Strand pairing and side-chain fit on a bacterial thioesterase

The target is a thioesterase from Deferribacter, a member of a broad class of enzymes that cut thioester bonds; the sequence may be one domain of it. Structures and changes in binding alike were computed with a structure prediction model, not measured in the lab, so whether any design here really binds is unknown.

Target sequence: MKVTVEVEVRYGDLDTYGHVNNVMFFRYFEVARTKAFKKDFLELMKDGVFILVVKAECEYKKPINFIDKVYVTMEVIDIGNTSFTISYTLHDNNGTIFAIGKTVMVTYDNKTNKPIKIPEKFLKIIKG

The site combines a strand, a helix and nearby loops. The target's strand residues V53 to Y60 offer a backbone edge and alternate in character: K55, E57 and E59 are charged, while V54, A56 and C58 are small and mostly nonpolar. Beside them lie the helix residues N22, V23, F26 and R27, with F26 giving a greasy, aromatic surface. The loop residues D15, Y17, H19, N21 and P63 complete the site.

The binder is a 93-residue minibinder. Its starting sequence was the first running best, the design against which each candidate was compared.

Starting binder: HDDDPFDAGRTTLELDAGGGLRVIVEIPLPDGEEVVVLVTVREYDADGNLLAEYEHRDRVRRDGKDPKVTLEVEIPNPSSNTWFDVDVVRLAH

Structure prediction before any mutation:
């Protein structure tokens, strides 16, 4: 599965130098996940299943400025029994790469707070 | 000295088995240079109220190899719906 979404750079995201604060790069990953998976996450929640980020990594390449167009390209690069890994590229869709990231995510049963197998319906979506 | 906020390094956030948050910051430095790294972790509840703030300050000097700062910040087992804001700042030496 590979998806590209645009994310909005907001004035409040900037530091005093006019660059996007590095912590916001992780939030841009989250925004992209939400845009791509919102309906699927809601279906999981109805069944009492949560997705938790257990590891996040960001390699910073170039600063993002307020006027930049920012896109996130996400790809599911690894699928385990209870976990999956998403790769992210922050870019301007014009040859500039701002950052590369990864998140390791785990599906949990909300009542037990324990990892569970990725539900089959969701597994088909992240494989596709 | 220069307080440039752009960090061309790598930041890794990892939840450990005890529920703590481990912050790993990889910083490229010129040989012989020194920087102070301030890591601030803020924990919020679902309503946006600040629950806790943690600071870790470390001095990093490159001595032959690219220095790697490993910072571990343990956050108490939060209630559901808490979230974290992590800020990493390089300070002039």
């Amino acid at each position: 599965m590979k998806v590209t979404v645009e994310v909005e750079v907001r004035y409040g995201d900037l530091d005093t130098y006019g660059h996007v604060n590095n912590v916001m790069f992780f939030r841009y990953f989250e925004v992209a996940r939400t845009k791509a998976f919102k309906k699927d996450f809601l279906e999981l929640m109805k069944d009492g299943v949560f997705i938790l980020v257990v590891k996040a990594e960001c390699e910073y390449k170039k600063p993002i400025n307020f006027i930049d167009k920012v896109y996130v390209t996400m790809e599911v690069i690894d699928i385990g029994n209870t976990s999956f890994t998403i790769s992210y590229t922050l870019h301007d869709n014009n040859g500039t790469i701002f950052a590369i990231g990864k998140t390791v995510m785990v599906t949990y049963d909300n009542k037990t707070n324990k990892p569970i197998k990725i539900p089959e319906k969701f597994l088909k979506i992240i494989k596709g | 000295h220069d307080d440039d906020p752009f960090d061309a390094g790598r930041t890794t956030l990892e939840l450990d088995a005890g529920g703590g948050l481990r912050v790993i910051v990889e910083i490229p430095l010129p040989d012989g240079e020194e920087v102070v790294v301030l890591v601030t972790v803020r924990e919020y509840d679902a309503d946006g109220n600040l629950l806790a703030e943690y600071e870790h300050r470390d001095r990093v000097r490159r001595d032959g190899k690219d220095p790697k700062v490993t910072l571990e910040v343990e956050i108490p087992n939060p209630s559901s719906n808490t979230w974290f804001d992590v800020d990493v700042v390089r300070l002039a030496h």

In the starting model, the binder's first strand ran beside the target's strand. Backbone hydrogen bonds joined binder G9, T11, L13 and L15 to target Y60, C58, A56 and V54. The side chains of T11 and L13 rested on F26, R10 formed salt bridges with E57 and E59, and T12 and E14 lay against K55. Elsewhere, F6 covered Y60 to P63 from a loop, and W83, on the sixth strand, sat against R27.

The candidate D7->S + T12->W + L13->V was much less likely to bind than the running best, by the model, and was set aside. Before the change, L13 touched F26, T12 lay along K55, and D7, in a loop, made slight contact with N22. The candidate's pose was too uncertain to show what replaced these contacts. V is smaller than L and may have covered F26 less well, but three mutations came together and none can be singled out.

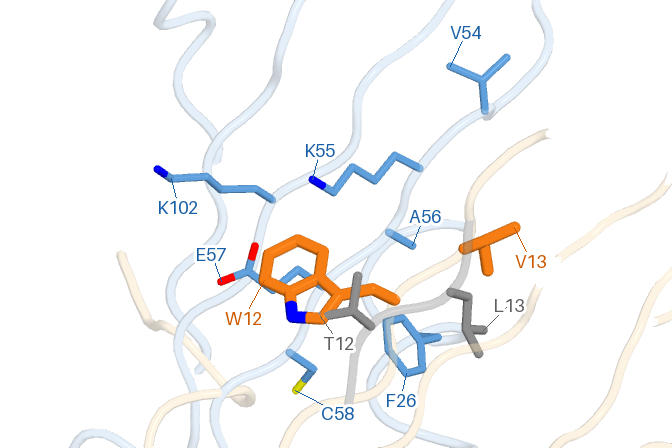
Close-up of L13->V and T12->W near target residues F26, V54, K55, A56, E57, C58 and K102, with the old side chains gray, the new ones orange and the target's residues blue. Dashes in these pictures mark polar contacts in a single prediction; some don't hold up in repeat predictions, and the text doesn't count them.

The candidate R10->E + D85->N + D87->Q was also much less likely to bind, by the model, and the running best stayed. R10 had paired its positive charge with target E57 and E59; D85 and D87, on the sixth strand, had only light contact with the helix and its neighboring loop. The new pose could not be trusted. A negative E10 would probably be repelled by E57 and E59, though the other two mutations may have contributed.

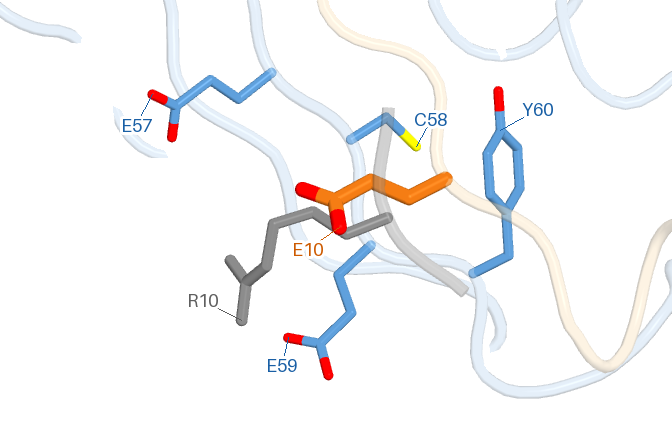
Close-up of R10->E with target residues E57, C58, E59 and Y60.

F6->Y + L13->F + D87->E came out about as likely to bind, by the model, so the running best was kept. The pose shifted. Y6 lost the contacts F6 had made with Y60 to P63, and E87 lost a slight touch on N21, while F13 kept both its place on F26 and its backbone bond to A56. T11 gained a hydrogen bond to Y60. Gains and losses may have offset each other, but the mutations were not separated.

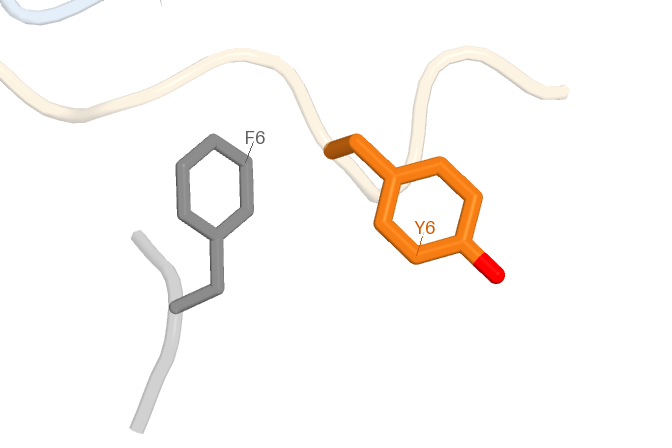
Close-up of F6->Y, where no target residue is close enough to be drawn.

With T12->I + L21->V + S80->V, the model judged the candidate less likely to bind, and the running best was unchanged. T12 had lain along K55, whereas L21 and S80 had no steady contact with the target. With no reliable pose for the candidate, the contacts do not explain the drop or assign it to one mutation.

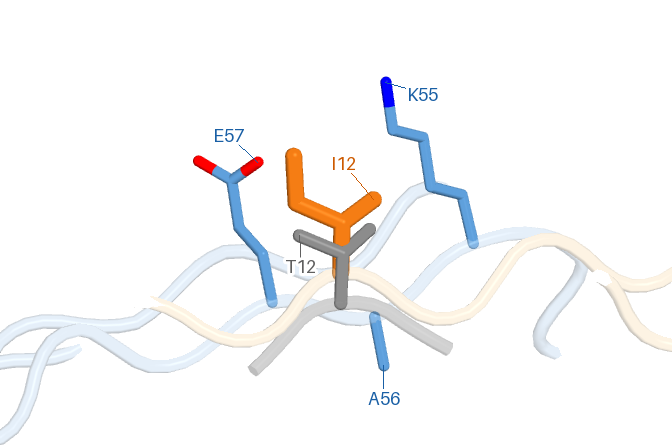
Close-up of T12->I with target residues K55, A56 and E57.

T11->W, made alone, left the binder much less likely to bind, by the model, so T11 was retained. T11 sat in the middle of the first strand, touching F26 and sharing a backbone hydrogen bond with C58. No dependable pose emerged for W11. W is far bulkier than T, and crowding beside F26 is a plausible cause.

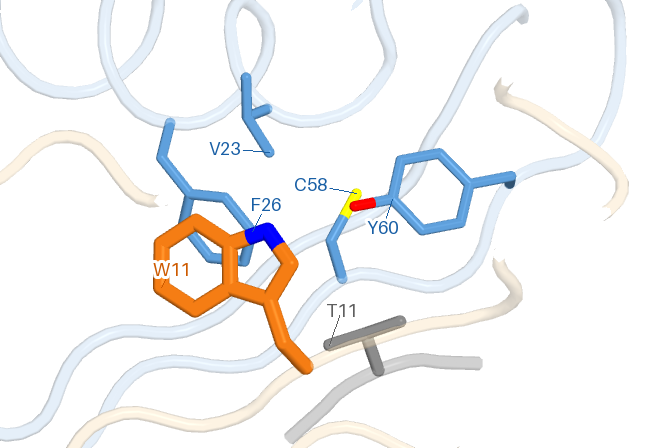
Close-up of T11->W with target residues V23, F26, C58 and Y60.

D3->I was about as likely to bind as the running best, by the model, and was not carried forward. D3, in the loop near the binder's start, had made only slight contact with Y17, and I3 had no steady contact at all. Little was at stake here, which may be why so large a change in polarity mattered so little.

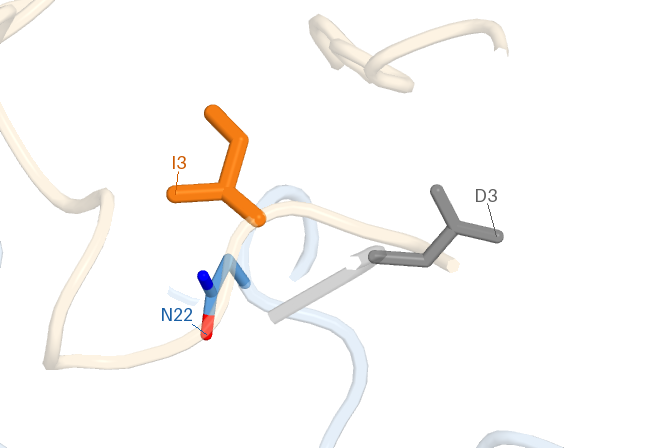
Close-up of D3->I with target residue N22.

The candidate R10->E + D87->E was predicted to be much less likely to bind, leaving the running best in place. Again R10's salt bridges with E57 and E59 were at risk, and again the pose was unreliable. E87 had already appeared in a candidate that held level, so suspicion falls more heavily on R10->E, where like charges would meet; the pair still does not prove it.

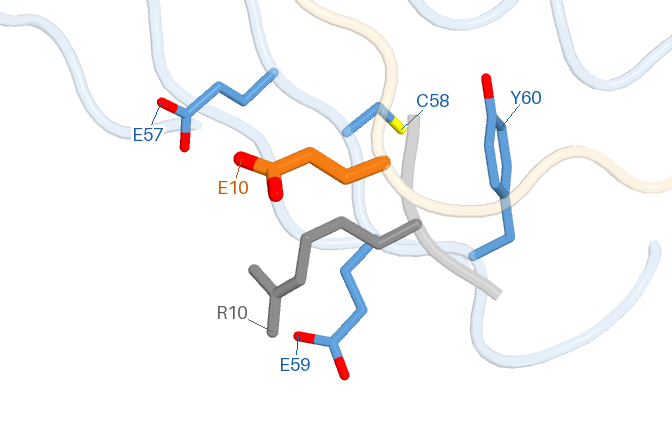
Close-up of R10->E, from the candidate that also carried D87->E, with target residues E57, C58, E59 and Y60.

A8->L + L13->V was less likely to bind, by the model, and was dropped. A8, in the loop before the first strand, had only brushed Y60, while L13 touched F26 and bonded through its backbone to A56. The new arrangement was not predicted with confidence. The shorter V13 may have filled the space by F26 less well, but A8->L could also have been at fault.

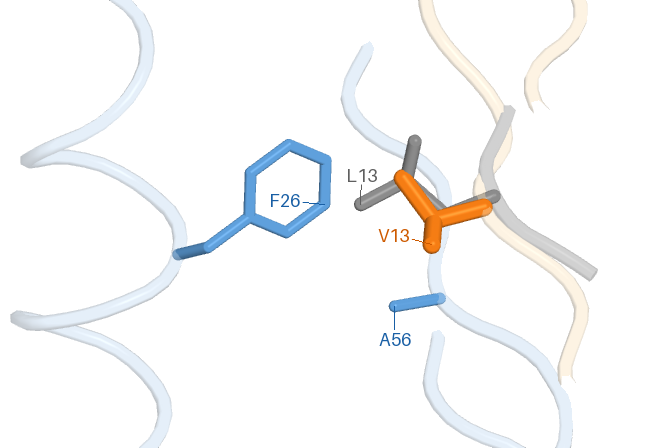
Close-up of L13->V, from the candidate that also carried A8->L, with target residues F26 and A56.

T11->I + K68->R was more likely to bind, by the model, and became the running best. I11 kept the backbone bond to C58 and the contact with F26, and added contact with Y60. On the fifth strand, K68 had touched nothing steadily, but R68 formed a salt bridge with E59. F6 lost its contact with K62, and R10 kept E59 but lost E57. A greasier side chain beside two aromatic residues is a likely help, as is the new charge pair; their shares are unknown.

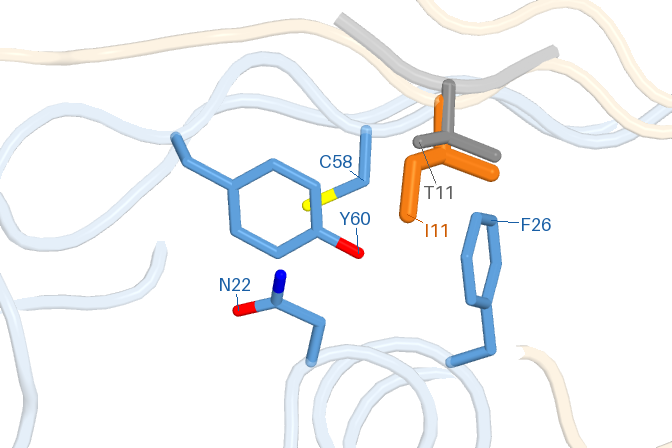
Close-up of T11->I with target residues N22, F26, C58 and Y60.

On this new background, L13->I alone was more likely to bind, by the model, and was carried forward. L13 had kept its backbone bond to A56 but no longer rested on F26. I13 kept the bond and restored that contact. In the nearby loop, D7 gained a hydrogen bond to H19 and contact with P63. I and L are equally greasy but differently shaped, so a better fit against F26 may explain the gain.

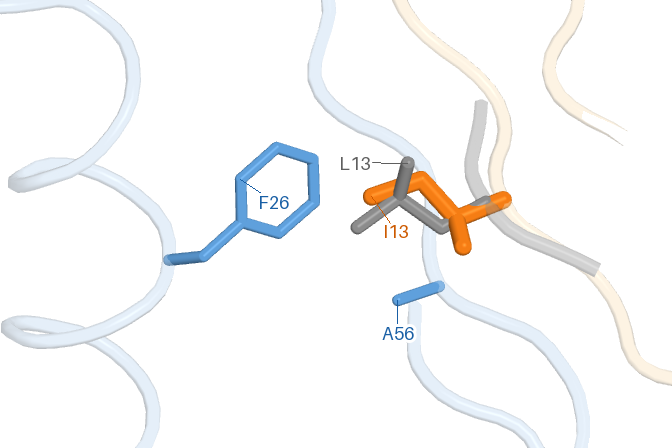
Close-up of L13->I with target residues F26 and A56.

D4->T + W83->R + D85->E was likewise more likely to bind, by the model, and replaced the running best. T4 made the same slight contact with Y17 as D4 had. R83 gave up W83's contact with R27 and placed a like charge near it, which would not be expected to help. E85 kept D85's contact with V23 and its salt bridge with R27, while P5 gained contact with D15. The contacts do not show which mutation mattered.

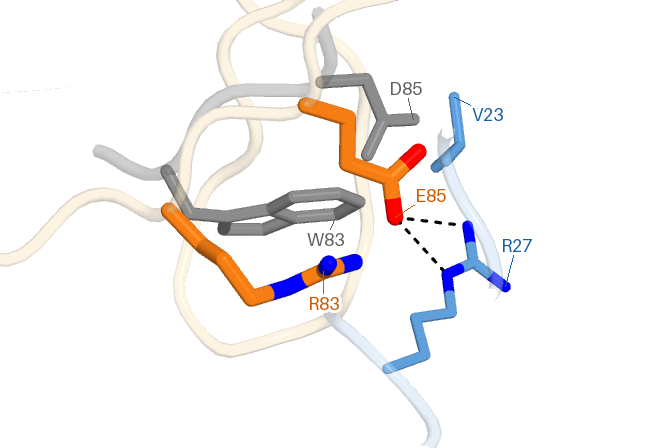
Close-up of W83->R and D85->E with target residues V23 and R27.

I11->K was much less likely to bind, by the model, so I11 stayed. I11 had rested against N22, F26 and Y60 while its backbone bonded to C58. The model placed the K11 binder in a different pose, with no steady contact from that residue. A charged side chain is probably poorly suited to the greasy surroundings of F26 and Y60.

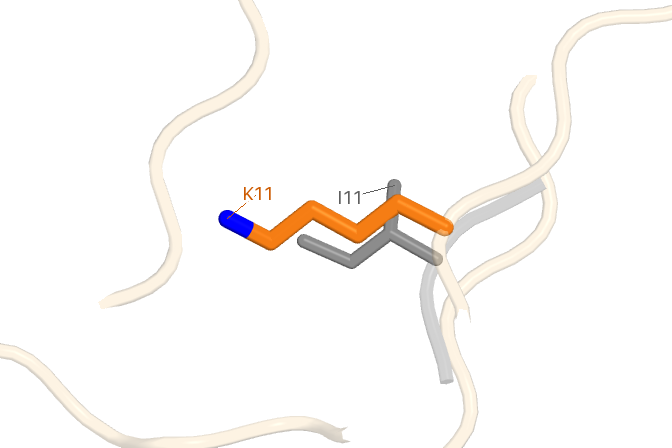
Close-up of I11->K, where no target residue is close enough to be drawn.

T12->I + N81->L + A92->H was about as likely to bind, by the model, and the running best did not change. I12 kept contact with E57 but lost K55. L81, in a loop, gained a backbone bond to V53 and contact with V53 to K55; H92 touched nothing steadily. R10 and E14 gained charge pairs with E57 and K55, while D3, D7 and I11 each lost a contact. These opposing shifts may have roughly balanced.

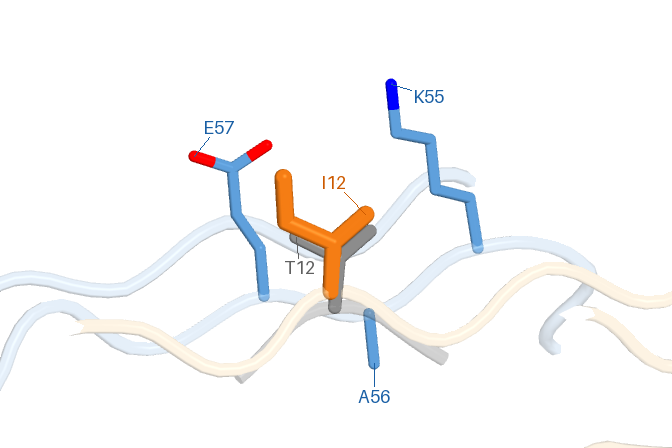
Close-up of T12->I, from the candidate that also carried N81->L and A92->H, with target residues K55, A56 and E57.

T12->I on its own also held level, by the model, and was not adopted. As before, I12 kept E57 and gave up K55, while R10 gained contact with E59. T and I are both branched but differ in polarity, and that difference seems to matter little beside these charged target residues.

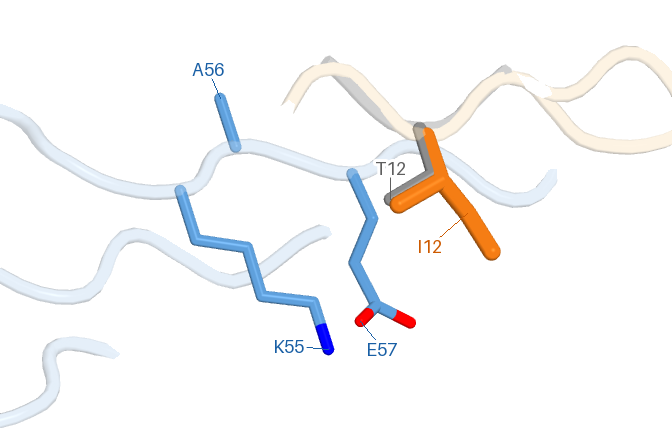
Close-up of T12->I made alone, with target residues K55, A56 and E57.

G48->D was about as likely to bind as the running best, by the model, and was not kept. This loop residue had no steady contact with the target before or after, so the added charge probably had little to act on.

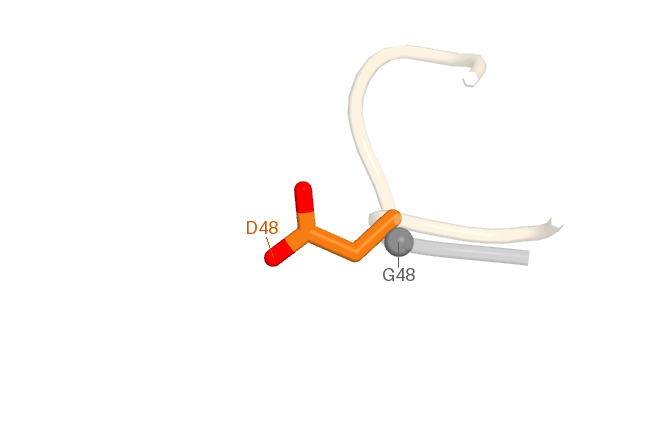
Close-up of G48->D, where no target residue is close enough to be drawn.

S80->V made no clear difference to the modelled likelihood of binding, and S80 remained. It too lay in a loop without steady target contact, and V80 was no different. Distance from the interface is the simplest explanation.

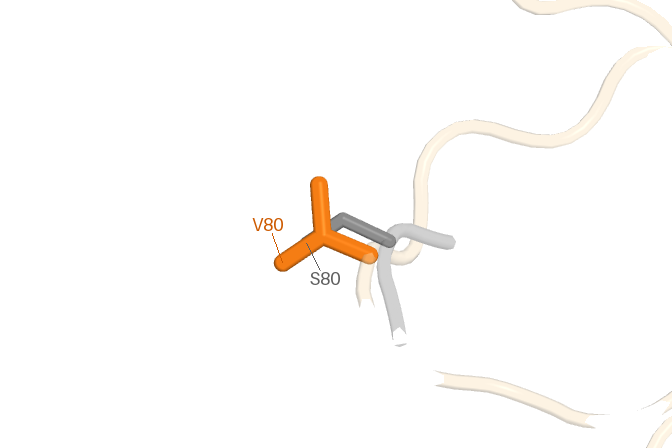
Close-up of S80->V, where no target residue is close enough to be drawn.

T4->N + R68->H + D87->S was less likely to bind, by the model, and was rejected. H68 lost R68's salt bridge with E59, N4 lost its slight touch on Y17, and S87 had only light contact with N21, N22 and V23 where D87 had rested on V23. P5 also lost D15, although R10 gained contact with E59. The missing salt bridge is a reasonable suspect, but not an isolated one.

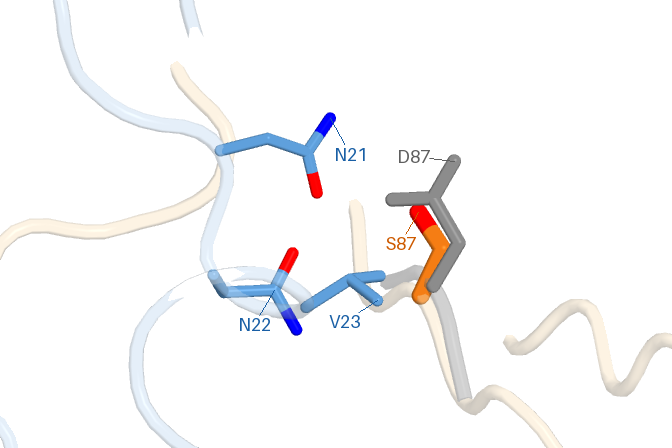
Close-up of D87->S with target residues N21, N22 and V23.

R10->A, a single mutation, was much less likely to bind, by the model, so R10 was retained. R10 had held a salt bridge with E59. A10 has neither the charge nor the reach to replace it, and no trustworthy pose resulted. Losing that charge pair is the likeliest reason.

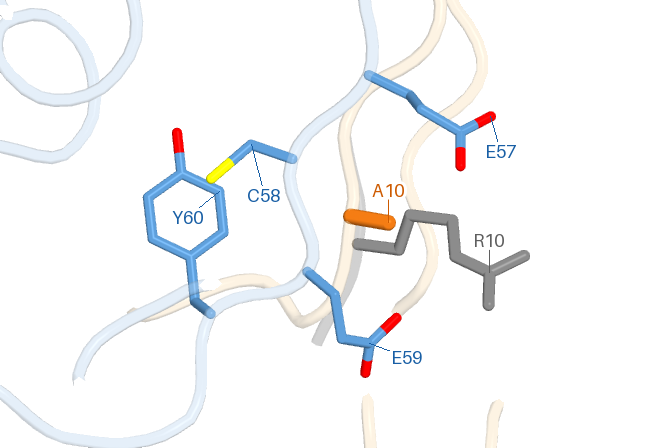
Close-up of R10->A with target residues E57, C58, E59 and Y60.

I11->M was much less likely to bind, by the model, and I11 stayed in the running best. M11 kept every contact listed for I11: N22, F26, Y60 and the backbone bond to C58. Elsewhere, V86 gained contact with V23, but P5 lost D15, and E85 lost both V23 and its salt bridge with R27. Those losses may have contributed, yet the contacts at position 11 do not explain so large a drop.

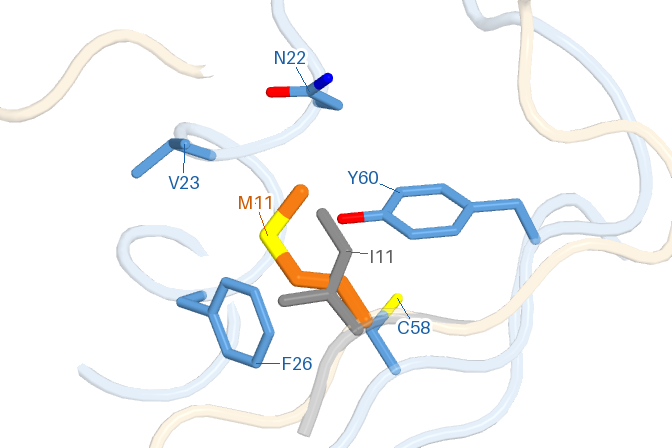
Close-up of I11->M with target residues N22, V23, F26, C58 and Y60.

The overall best was therefore the running best that carried T11->I, K68->R, L13->I, D4->T, W83->R and D85->E. The model ranked it much more likely to bind than the starting design, with a confident predicted interface.

Final binder: HDDTPFDAGRITIELDAGGGLRVIVEIPLPDGEEVVVLVTVREYDADGNLLAEYEHRDRVRRDGKDPRVTLEVEIPNPSSNTRFEVDVVRLAH

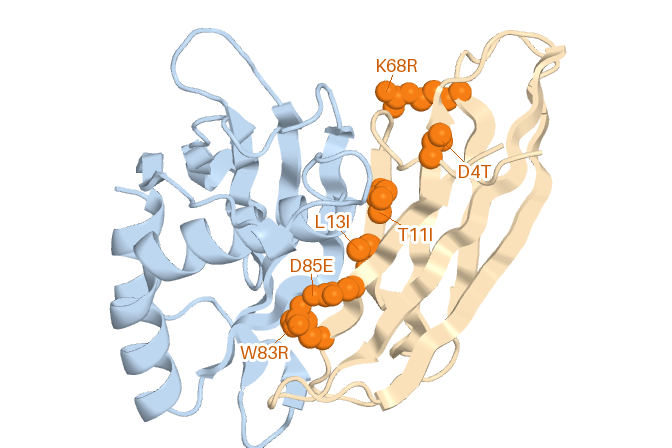
The whole final complex, with the target pale blue, the binder pale orange and the side chains that differ from the start shown as orange spheres.

What this target wants from a binder, as far as the predictions favor anything, is a strand laid along V54 to Y60 with side chains matched to each face. Binder residues G9, I11, I13 and L15 carry the backbone pairing. Position 11 favors I beside F26 and Y60: W, K and M each fell far when tried alone, although the gain from I arrived together with K68->R. Position 13 also favors I, which gained alone. V appeared only in weaker candidates, always with other mutations, and F held level in a mixed one.

Position 10 needs a positive charge facing E59 and, in some models, E57. Losing it in R10->A was costly, and both candidates with E there fell far as well. R at position 68 may add a second partner for E59, though it was never tested alone. Position 12 is more tolerant: I held level by itself, while W was seen only in a failed combination. On the sixth strand, an acidic residue at 85 suits R27, but the benefit of E over D was not isolated, nor was the effect of R83.

The predictions advise against placing negative charge opposite E57 and E59, or charge or excess bulk against F26. Changes at D3, G48 and S80, away from the main contacts, made little difference.